User: The target is a MIP18 family-like domain-containing protein from Lactobacillaceae.

Target sequence: MIGEKMSDKEKEIYNALKTVIDPELTVNLVDLGFIYDIQVEDRTAIIKMTLTIMGCPLTELLNKEITTAVTFVPQIEKCKINLVWYPQWTPDKMSRAARLILGIH

Starting nanobody, numbered sequentially: QVQLQESGGGLVQPGGSLRLSCAASGSISSFDIVGWYRQAPGKQRELVAAIRIGGGASYADSVKGRFTISRDNAKNTVYLQMNSLKPEDTAVYYCTARPYDEPDNYWGQGTQVTVSS

Structure prediction before any mutation:
């Protein structure tokens, strides 16, 4: 679970993902609540994440930006994105900062 | 072939400020993502701050609100403004950058920051 028992390397990856801005919502993926889990196996980071609409594919741009952010972290050579739809994303998964930016209560 | 050169480190008293600079040399035209890592004696390196060409920035929890990363894309230079410095901030600070369409980061040699009475 994000934020409970992340290793130091997973925290580095989590923080790097804050540099990735969703181009339509103009909020970073972490604050949007899109990142469900981060695991590191060898030199590969596995990012479990979702999007706002079930079945929506990850764009090439977003894939590239996530991969660049994740592999920016030392000793991480590869990024695997596991796009999931359960639990379903809702606006409640956004941080308070993100809800303020988007005007959602 | 690209070299990163940090400057601005030094000795400062607690509560003081420093501004680190990292300039790129060579033929790179822009960086996709740039950042600052630090390593204190006996500790692992930690990501302090990072910023993308599109403006997204992130900070480690330990420095949020005290440190600000910024970049001047025309000069291929990134800055780290460090305010309200604490002894815990004592470390070697490394600039790192990923140029667009390149697979690996470039690293600077590091600059020492010492916060001590």
């Amino acid at each position: 679970m994000i934020g409970e028992k992340m290793s130091d390397k997973e925290k580095e990856i989590y923080n790097a993902l804050k540099t990735v801005i969703d181009p339509e919502l103009t909020v970073n993926l972490v604050d949007l609540g899109f990142i469900y889990d981060i695991q590191v196996e060898d030199r590969t980071a596995i990012i479990k994440m979702t999007l706002t609409i079930m079945g929506c594919p990850l764009t090439e741009l977003l894939n590239k930006e996530i991969t660049t952010a994740v592999t920016f972290v030392p000793q991480i050579e590869k990024c695997k994105i596991n796009l999931v739809w359960y639990p379903q994303w809702t606006p409640d998964k956004m941080s308070r900062a993100a809800r303020l930016i988007l005007g959602i209560h | 072939q690209v070299q990163l050169q940090e400057s601005g480190g030094g000795l400062v008293q607690p509560g003081g400020s420093l501004r680190l600079s990292c300039a790129a040399s060579g033929s790179i035209s822009s960086f996709d993502i740039v950042g600052w890592y630090r390593q204190a004696p006996g500790k692992q390196r930690e990501l302090v701050a990072a910023i993308r060409i599109g403006g997204g920035a992130s900070y480690a929890d330990s420095v949020k609100g005290r440190f600000t990363i910024s970049r001047d894309n025309a000069k291929n230079t990134v800055y780290l403004q460090m305010n309200s410095l604490k002894p815990e901030d004592t470390a070697v600070y490394y600039c790192t950058a990923r140029p667009y369409d390149e697979p690996d980061n470039y690293w600077g040699q590091g600059t020492q920051v010492t916060v001590s009475s």

Reply: All structures and binding outcomes here are computed predictions, and none is a measurement.

User: What is the expected affinity change with serine in place of the binder's Gly54?

Reply: None to speak of. Neither glycine nor serine keeps a steady contact with the target from this CDR2 position, so the added hydroxyl seems to have no partner. The parent sequence keeps glycine.

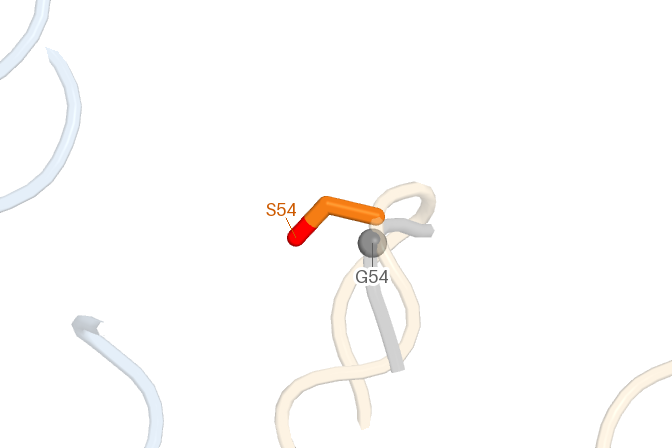
Serine in place of Gly54, with no target residue near enough to draw; close-ups show old side chains in gray, new ones in orange and target residues in blue. Here and below, any dashes link polar atoms that lie close in one sampled model; the text follows the consensus of the predictions, so the two can differ.

User: Is the variant with threonine in place of Ala57 a weaker or stronger partner?

Reply: Stronger, the predictions suggest, and it becomes the parent sequence. Both residues only graze target Lys18 and Thr19, so their own contacts don't explain the gain. Elsewhere, binder Asp32 gains a hydrogen bond to target Thr68, which may reflect a small shift in how the nanobody sits.

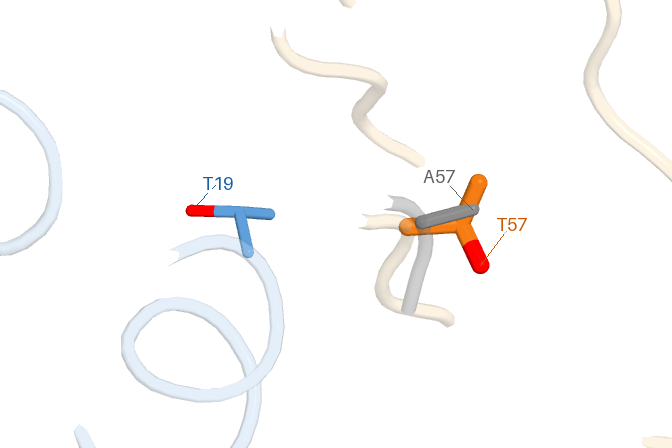
Threonine in place of Ala57, with target Thr19.

User: Would glutamate in place of Arg52 be preferred over the parent sequence?

Reply: No, the parent is predicted to bind far better. Its CDR2 arginine rests against target Thr19 and Glu65, hydrogen bonding to the former and to the latter's backbone. The variant has no reliable docked structure, plausibly because it brings a negative charge up to Glu65.

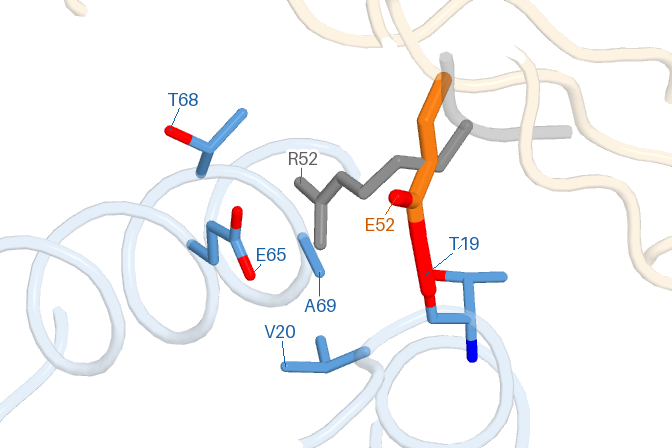
Glutamate in place of Arg52, with target Thr19, Glu65 and Thr68.

User: Is asparagine in place of Ser58 predicted to be an improvement?

Reply: No, a large step backward, and it is dropped. Serine in CDR2 lightly brushes target Asn15, Ala16, Lys18 and Thr19, while the variant cannot be placed with confidence. A larger side chain may sit less comfortably against this helix, though such light contacts hardly explain the size of the loss.

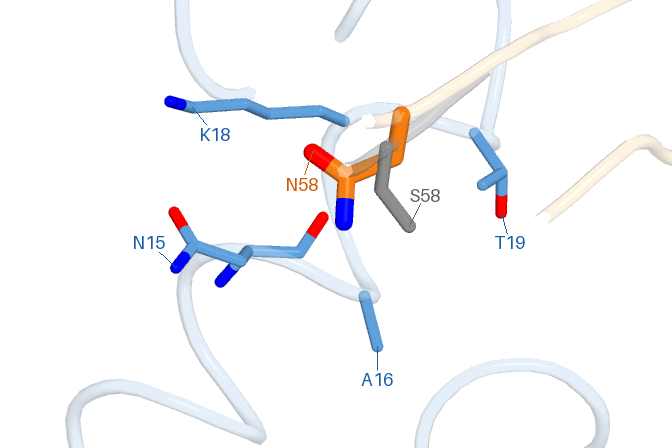
Asparagine in place of Ser58, with target Asn15, Ala16, Lys18 and Thr19.

User: How should affinity respond to glutamate in place of Tyr59 and methionine in place of Arg98?

Reply: A large decrease is expected, with no dependable binding arrangement, so neither is kept. In the parent, Tyr59's backbone hydrogen bonds to target Asn15. Arg98 in CDR3 lies against target Phe72 and hydrogen bonds to the side chain and backbone of Thr71. Methionine lacks that charged, hydrogen-bonding tip, but either change could be responsible.

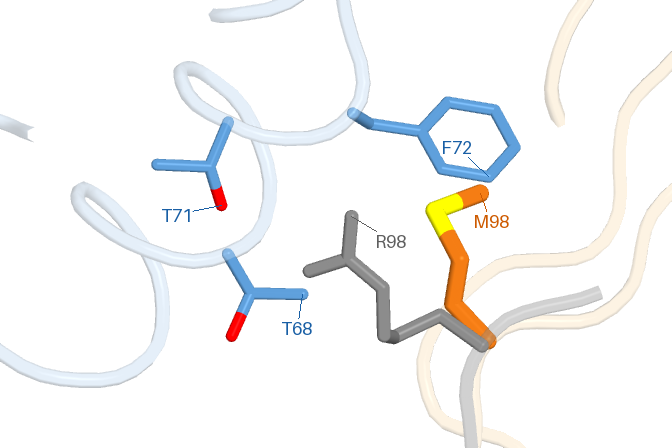
Methionine in place of Arg98, laid onto the earlier design's pose, with target Thr68, Thr71 and Phe72.

User: Do leucine in place of Asp32 and glycine in place of Asp101 make a weaker or stronger partner?

Reply: Much weaker, by prediction, and the parent stands. Asp32 in CDR1 touches and hydrogen bonds to target Thr68, and Asp101 in CDR3 forms a salt bridge with target Lys64. Neither replacement can make those polar side-chain interactions. The variant finds no convincing pose, and the two effects cannot be separated.

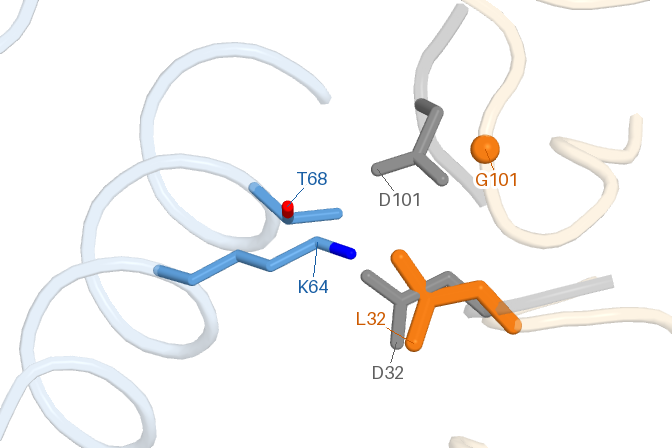
Leucine in place of Asp32 and glycine in place of Asp101, laid onto the earlier design's pose, with target Lys64 and Thr68.

User: Would tyrosine in place of Arg52 be favored for engaging the target?

Reply: No, modelled binding is far better with the parent. Tyrosine still leans on target Glu65, but loses arginine's hydrogen bond to that backbone and its hold on target Thr19. Binder Asp32 also loses its bond to target Thr68. A rigid ring seems poorly shaped to reach Thr19 from here.

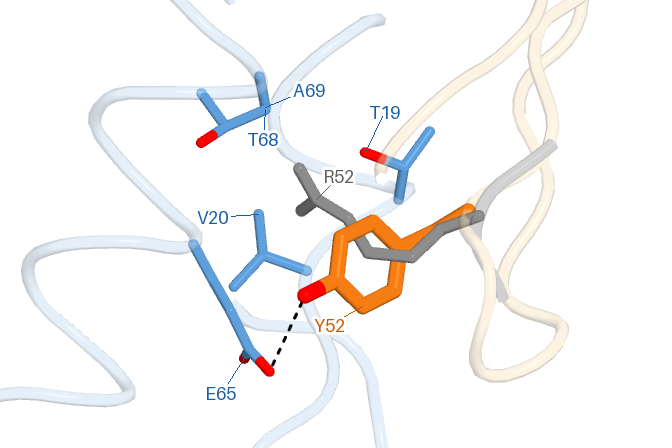
Tyrosine in place of Arg52, with target Thr19, Glu65 and Thr68.

User: Are serine in place of Arg52 and leucine in place of Tyr100 predicted to improve on the parent sequence?

Reply: Yes, an improvement, and both are carried forward. Serine gives up target Glu65 but nestles against target Thr19 and hydrogen bonds to its backbone. In CDR3, tyrosine only skims target Lys64, and leucine has no consistent contact. Holding Thr19 may matter more than reaching Glu65, although neither change can be credited alone.

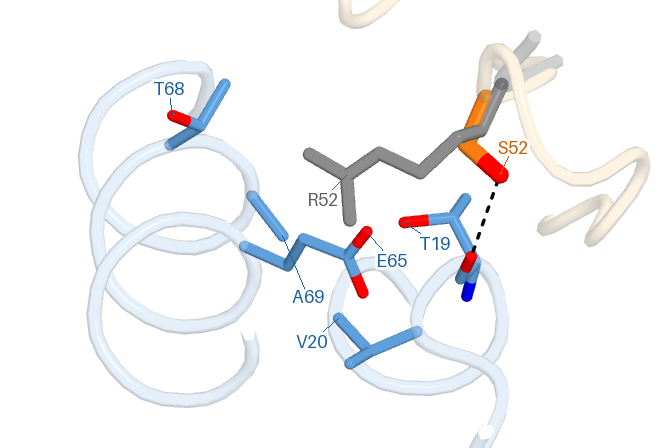
Serine in place of Arg52, with target Thr19, Val20 and Glu65.

User: What affinity change is expected from glutamate in place of Asp32, histidine in place of Gly35, glutamine in place of Gly56 and aspartate in place of Thr96?

Reply: A large decrease, with no trustworthy pose, so all are discarded. In the parent, Asp32 contacts target Thr68, and Gly56 grazes target Lys18, Thr19 and Ile21. Gly35 just reaches target Phe72, and Thr96 sits against it. Crowding that ring or putting a charge beside it could be costly, but no change is isolated.

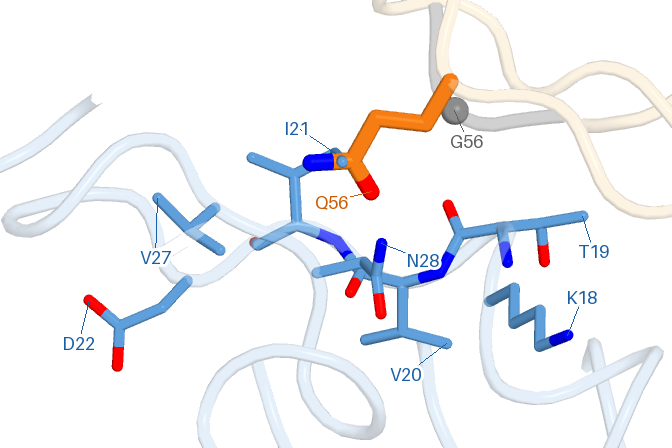
Glutamine in place of Gly56, laid onto the earlier design's pose, with target Lys18, Thr19 and Ile21.

User: Is the variant with leucine in place of Ile28 a weaker or stronger binder?

Reply: Stronger, according to the predictions, making it the new parent sequence. Neither side chain has a lasting target contact, yet binder Ile33 now meets target Ala69, Arg98 meets target Thr68, and Leu100 meets target Lys64. Moving the branch point of this CDR1 side chain may let the loops settle closer to the helix.

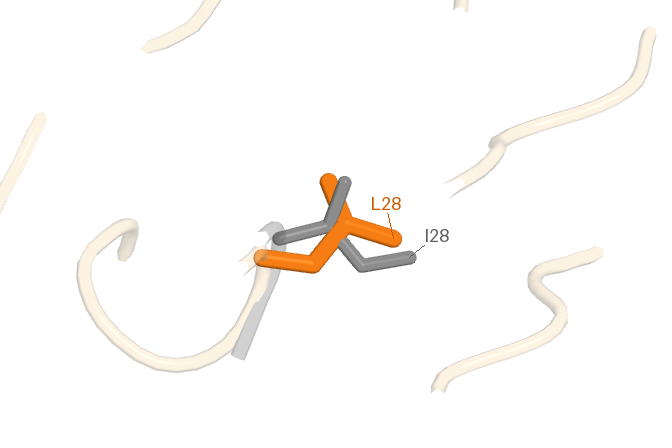
Leucine in place of Ile28, with no target residue near enough to draw.

User: Would tyrosine in place of both Thr96 and Arg98 be preferred?

Reply: No, the parent's predicted binding is far better. Both original residues press on target Phe72, and Arg98 also contacts target Thr68 and hydrogen bonds to Thr71. The variant's placement is uncertain. Aromatic rings can stack with phenylalanine, but adding this pair may overfill the space around it.

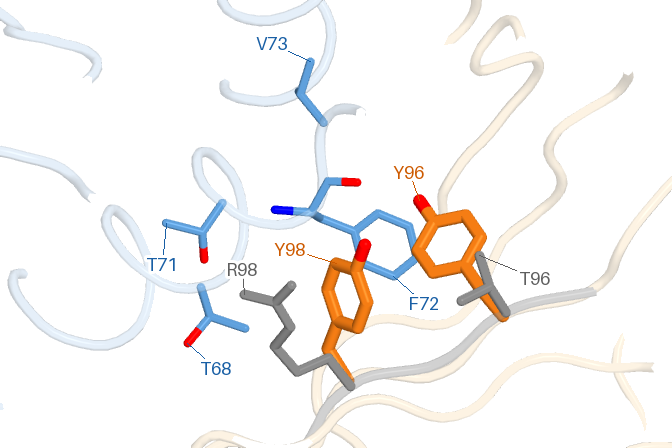
Tyrosine in place of Thr96 and Arg98, laid onto the earlier design's pose, with target Thr68, Thr71 and Phe72.

User: Are lysine in place of Arg98 and glutamine in place of Asn105 a predicted improvement?

Reply: No, roughly equal, so the parent is unchanged. Lysine keeps the packing against target Thr68, Thr71 and Phe72 but drops the hydrogen bonds to Thr71. Glutamine in CDR3 stays against Phe72 and adds a bond to its backbone.

Binder Ile33 trades target Thr19 for Thr68, Leu47 leaves target Phe72, and Tyr59 loses its bond to target Asn15. Gains and losses may cancel, and the Thr71 bonds look dispensable in this combination.

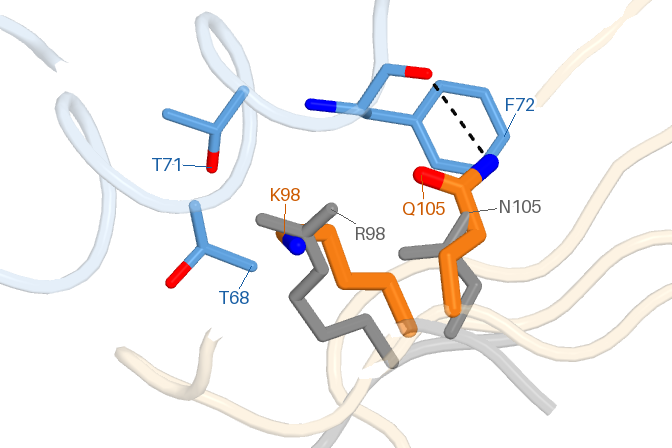
Lysine in place of Arg98 and glutamine in place of Asn105, with target Thr68, Thr71 and Phe72.

User: What is the expected effect on affinity of asparagine in place of Ser58 and glycine in place of Leu100?

Reply: A large decrease, and neither is kept. Asparagine retains serine's contact with target Asn15 and adds a bond to its backbone, but glycine gives up leucine's packing on target Lys64 and Glu65, only brushing Lys64.

Binder Asp32 leaves the like charge of target Glu65 and pairs with Lys64, while Ile33 again shifts from target Thr19 to Thr68 and Tyr37 loses its bond to the target Phe72 backbone. Asn58 already fares badly alone, so glycine's share is unclear.

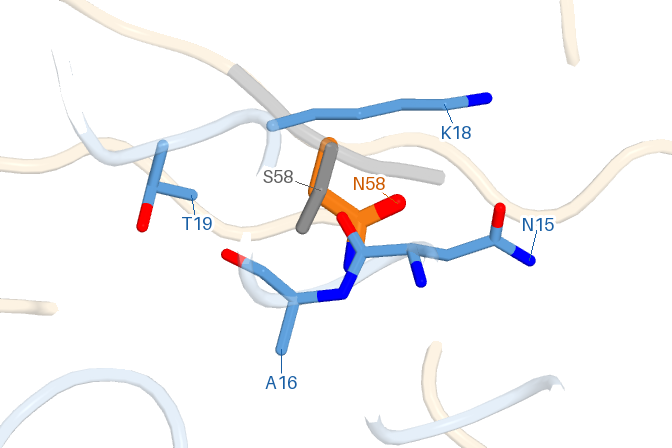
Asparagine in place of Ser58, with target Asn15, Ala16, Lys18 and Thr19.

User: Do lysine in place of Arg98 and glycine in place of Asp101 give a weaker or stronger partner?

Reply: Weaker, the modelling suggests, so the parent remains. Lysine again keeps its packing without the bonds to target Thr71. Glycine preserves the backbone bond to target Thr68 but loses the packing and salt bridge with target Lys64.

Binder Asn105 gains a bond to the target Phe72 backbone, but Tyr37 and Leu47 lose hold of that residue, and Ile33 leaves target Thr19. Since lysine is tolerated alongside Gln105, glycine is the likelier cause, though it is not isolated.

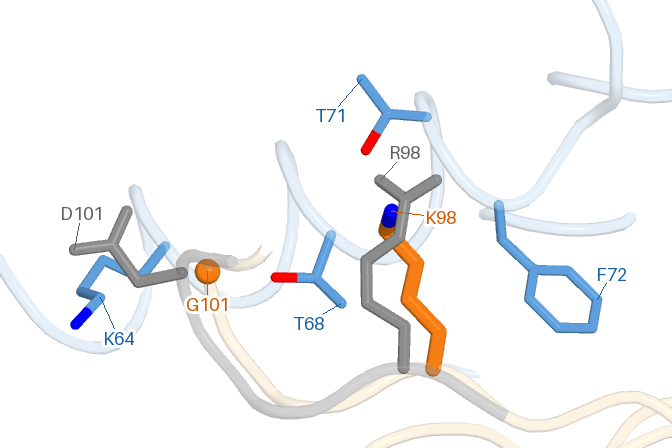
Lysine in place of Arg98 and glycine in place of Asp101, with target Lys64, Thr68, Thr71 and Phe72.

User: Would threonine in place of Gly35, glycine in place of Ser52, asparagine in place of Thr96 and isoleucine in place of Ala97 be preferred?

Reply: No, the parent is expected to bind far better, and the variant has no reliable pose. Glycine removes the serine side chain that sits at target Thr19. The other changes all lie near target Phe72, which Thr96 presses on and Gly35 and Ala97 graze. Either site could account for the loss.

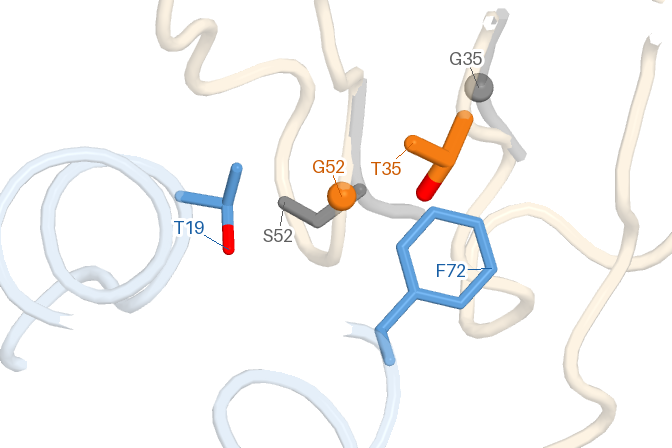
Glycine in place of Ser52 and threonine in place of Gly35, laid onto the earlier design's pose, with target Thr19 and Phe72.

User: Is asparagine in place of Gly35 predicted to improve on the parent?

Reply: No, it is a large step backward and is set aside. This CDR1 glycine only just touches target Phe72, yet replacing it alone leaves no convincing complex. Its lack of a side chain probably gives the ring, or the binder residues around it, room to settle.

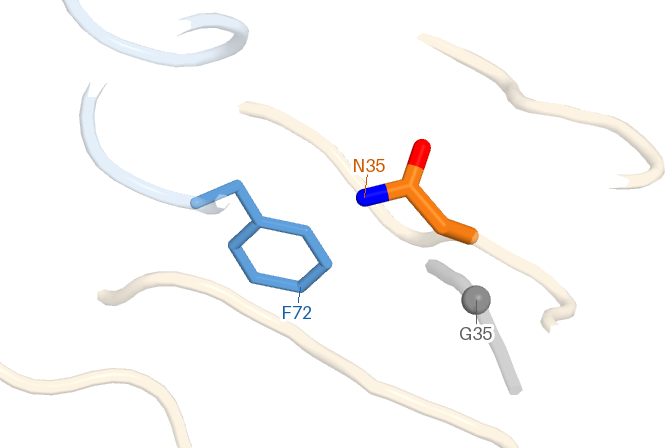
Asparagine in place of Gly35, with target Phe72.

User: What affinity change is expected with serine in place of Gly54, lysine in place of Arg98, arginine in place of Pro99 and glutamine in place of Asn105?

Reply: An increase, and all four enter the parent sequence. Serine now packs against target Ile21, which glycine only brushes. Lysine holds target Thr68, Thr71 and Phe72 without arginine's hydrogen bonds, and glutamine stays on Phe72. Arg99, like proline, merely grazes target Thr68. Binder Asp101 loses its salt bridge to target Lys64.

Lys98 with Gln105 is about neutral on the same parent, which points to Ser54, Arg99 or the combination. The Ile21 contact is a plausible contributor, although Ser54 alone does nothing for the starting design.

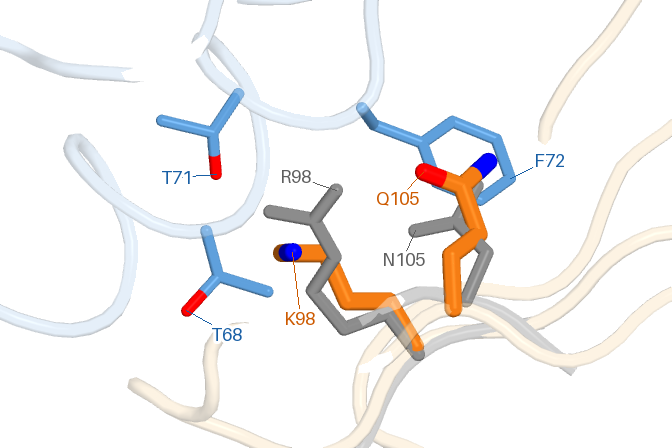
Lysine in place of Arg98 and glutamine in place of Asn105, with target Thr68, Thr71 and Phe72.

User: Do leucine in place of Gly35 and glutamate in place of Ser54 make the partner weaker or stronger?

Reply: Far weaker in the predictions, with no dependable pose, so both are dropped. Leucine adds bulk where glycine skims target Phe72, and glutamate puts a charge where serine meets the hydrophobic target Ile21. Given the asparagine result, position 35 could explain this by itself.

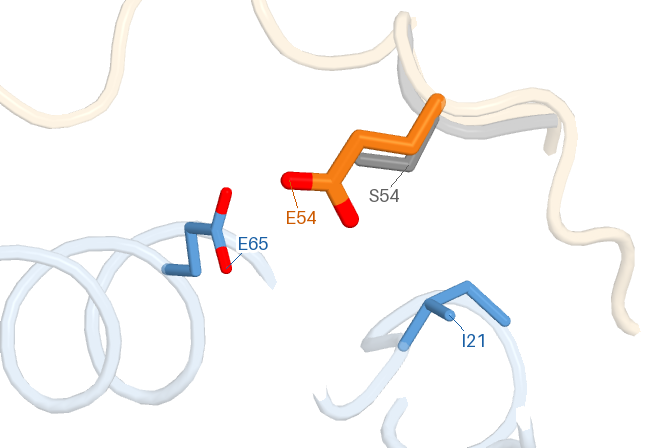
Glutamate in place of Ser54, laid onto the earlier design's pose, with target Ile21 and Glu65.

User: Would serine in place of Gly35 and proline in place of Leu100 be preferred over the parent sequence?

Reply: No, computed binding is far better for the parent. Serine contacts target Phe72 more fully than glycine, while proline keeps target Lys64 but loses Glu65.

Binder Asp32 moves away from target Glu65 and hydrogen bonds to Thr68, and Ser58 bonds to the target Asn15 backbone. However, framework Tyr37 and Leu47 lose their bonds to target Phe72 and Glu12, respectively. Even serine may disturb the fit around Phe72, or proline may constrain CDR3.

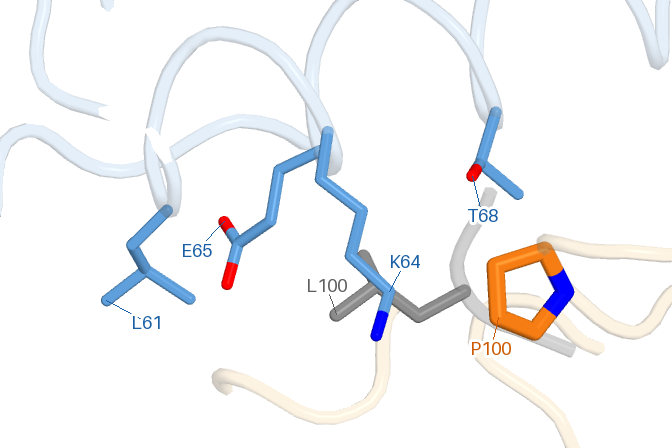
Proline in place of Leu100, with target Leu61, Lys64, Glu65 and Thr68.

User: Which design is best overall?

Reply: The one carrying Leu28, Ser52, Ser54, Thr57, Lys98, Arg99, Leu100 and Gln105. It is predicted to bind far better than the starting nanobody, with a confidently modelled interface.

Final sequence: QVQLQESGGGLVQPGGSLRLSCAASGSLSSFDIVGWYRQAPGKQRELVAAISISGGTSYADSVKGRFTISRDNAKNTVYLQMNSLKPEDTAVYYCTAKRLDEPDQYWGQGTQVTVSS

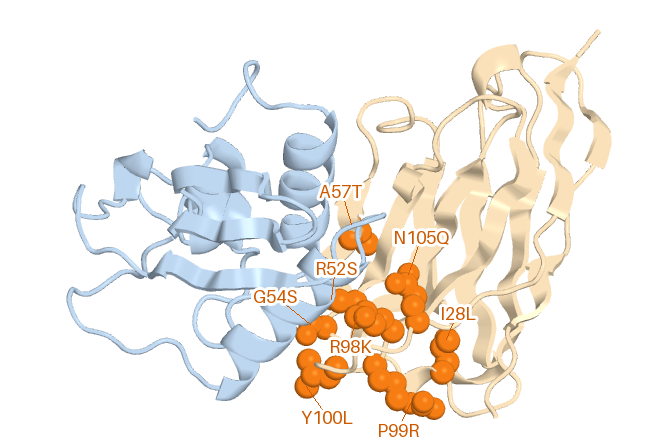
The whole final complex, with the target pale blue, the binder pale orange and side chains that differ from the start as orange spheres.

User: What does this target want from a binder?

Reply: The predictions favor a close fit around target Phe72, supplied by binder Ile33, Leu47, Ala50, Thr96, Lys98 and Gln105, with Tyr37 bonding to its backbone and touching target Pro74. Position 98 suits a long, positively charged side chain. Position 35 favors glycine: every variant replacing it fares far worse, though only asparagine is tried alone. The same goes for replacing Thr96, which is changed only in combinations.

At target Thr19, they favor a hydrogen-bonding residue at binder position 52, serine in the best design, and disfavor glutamate and tyrosine. Small polar residues suit positions 54, 57 and 58, with asparagine best avoided at 58. Binder Tyr59 and Asp61 hydrogen bond to target Asn15.

Along target Lys64, Glu65 and Thr68, the favored design keeps binder Asp32, Leu100 and Asp101, although Asp32 sits near a like charge and Asp101's salt bridge is not essential. Leucine at binder position 28 appears to help indirectly. Overall, the predictions favor preserving the fit at target Phe72 and Thr19, and added hydrogen bonds elsewhere do not guarantee a gain.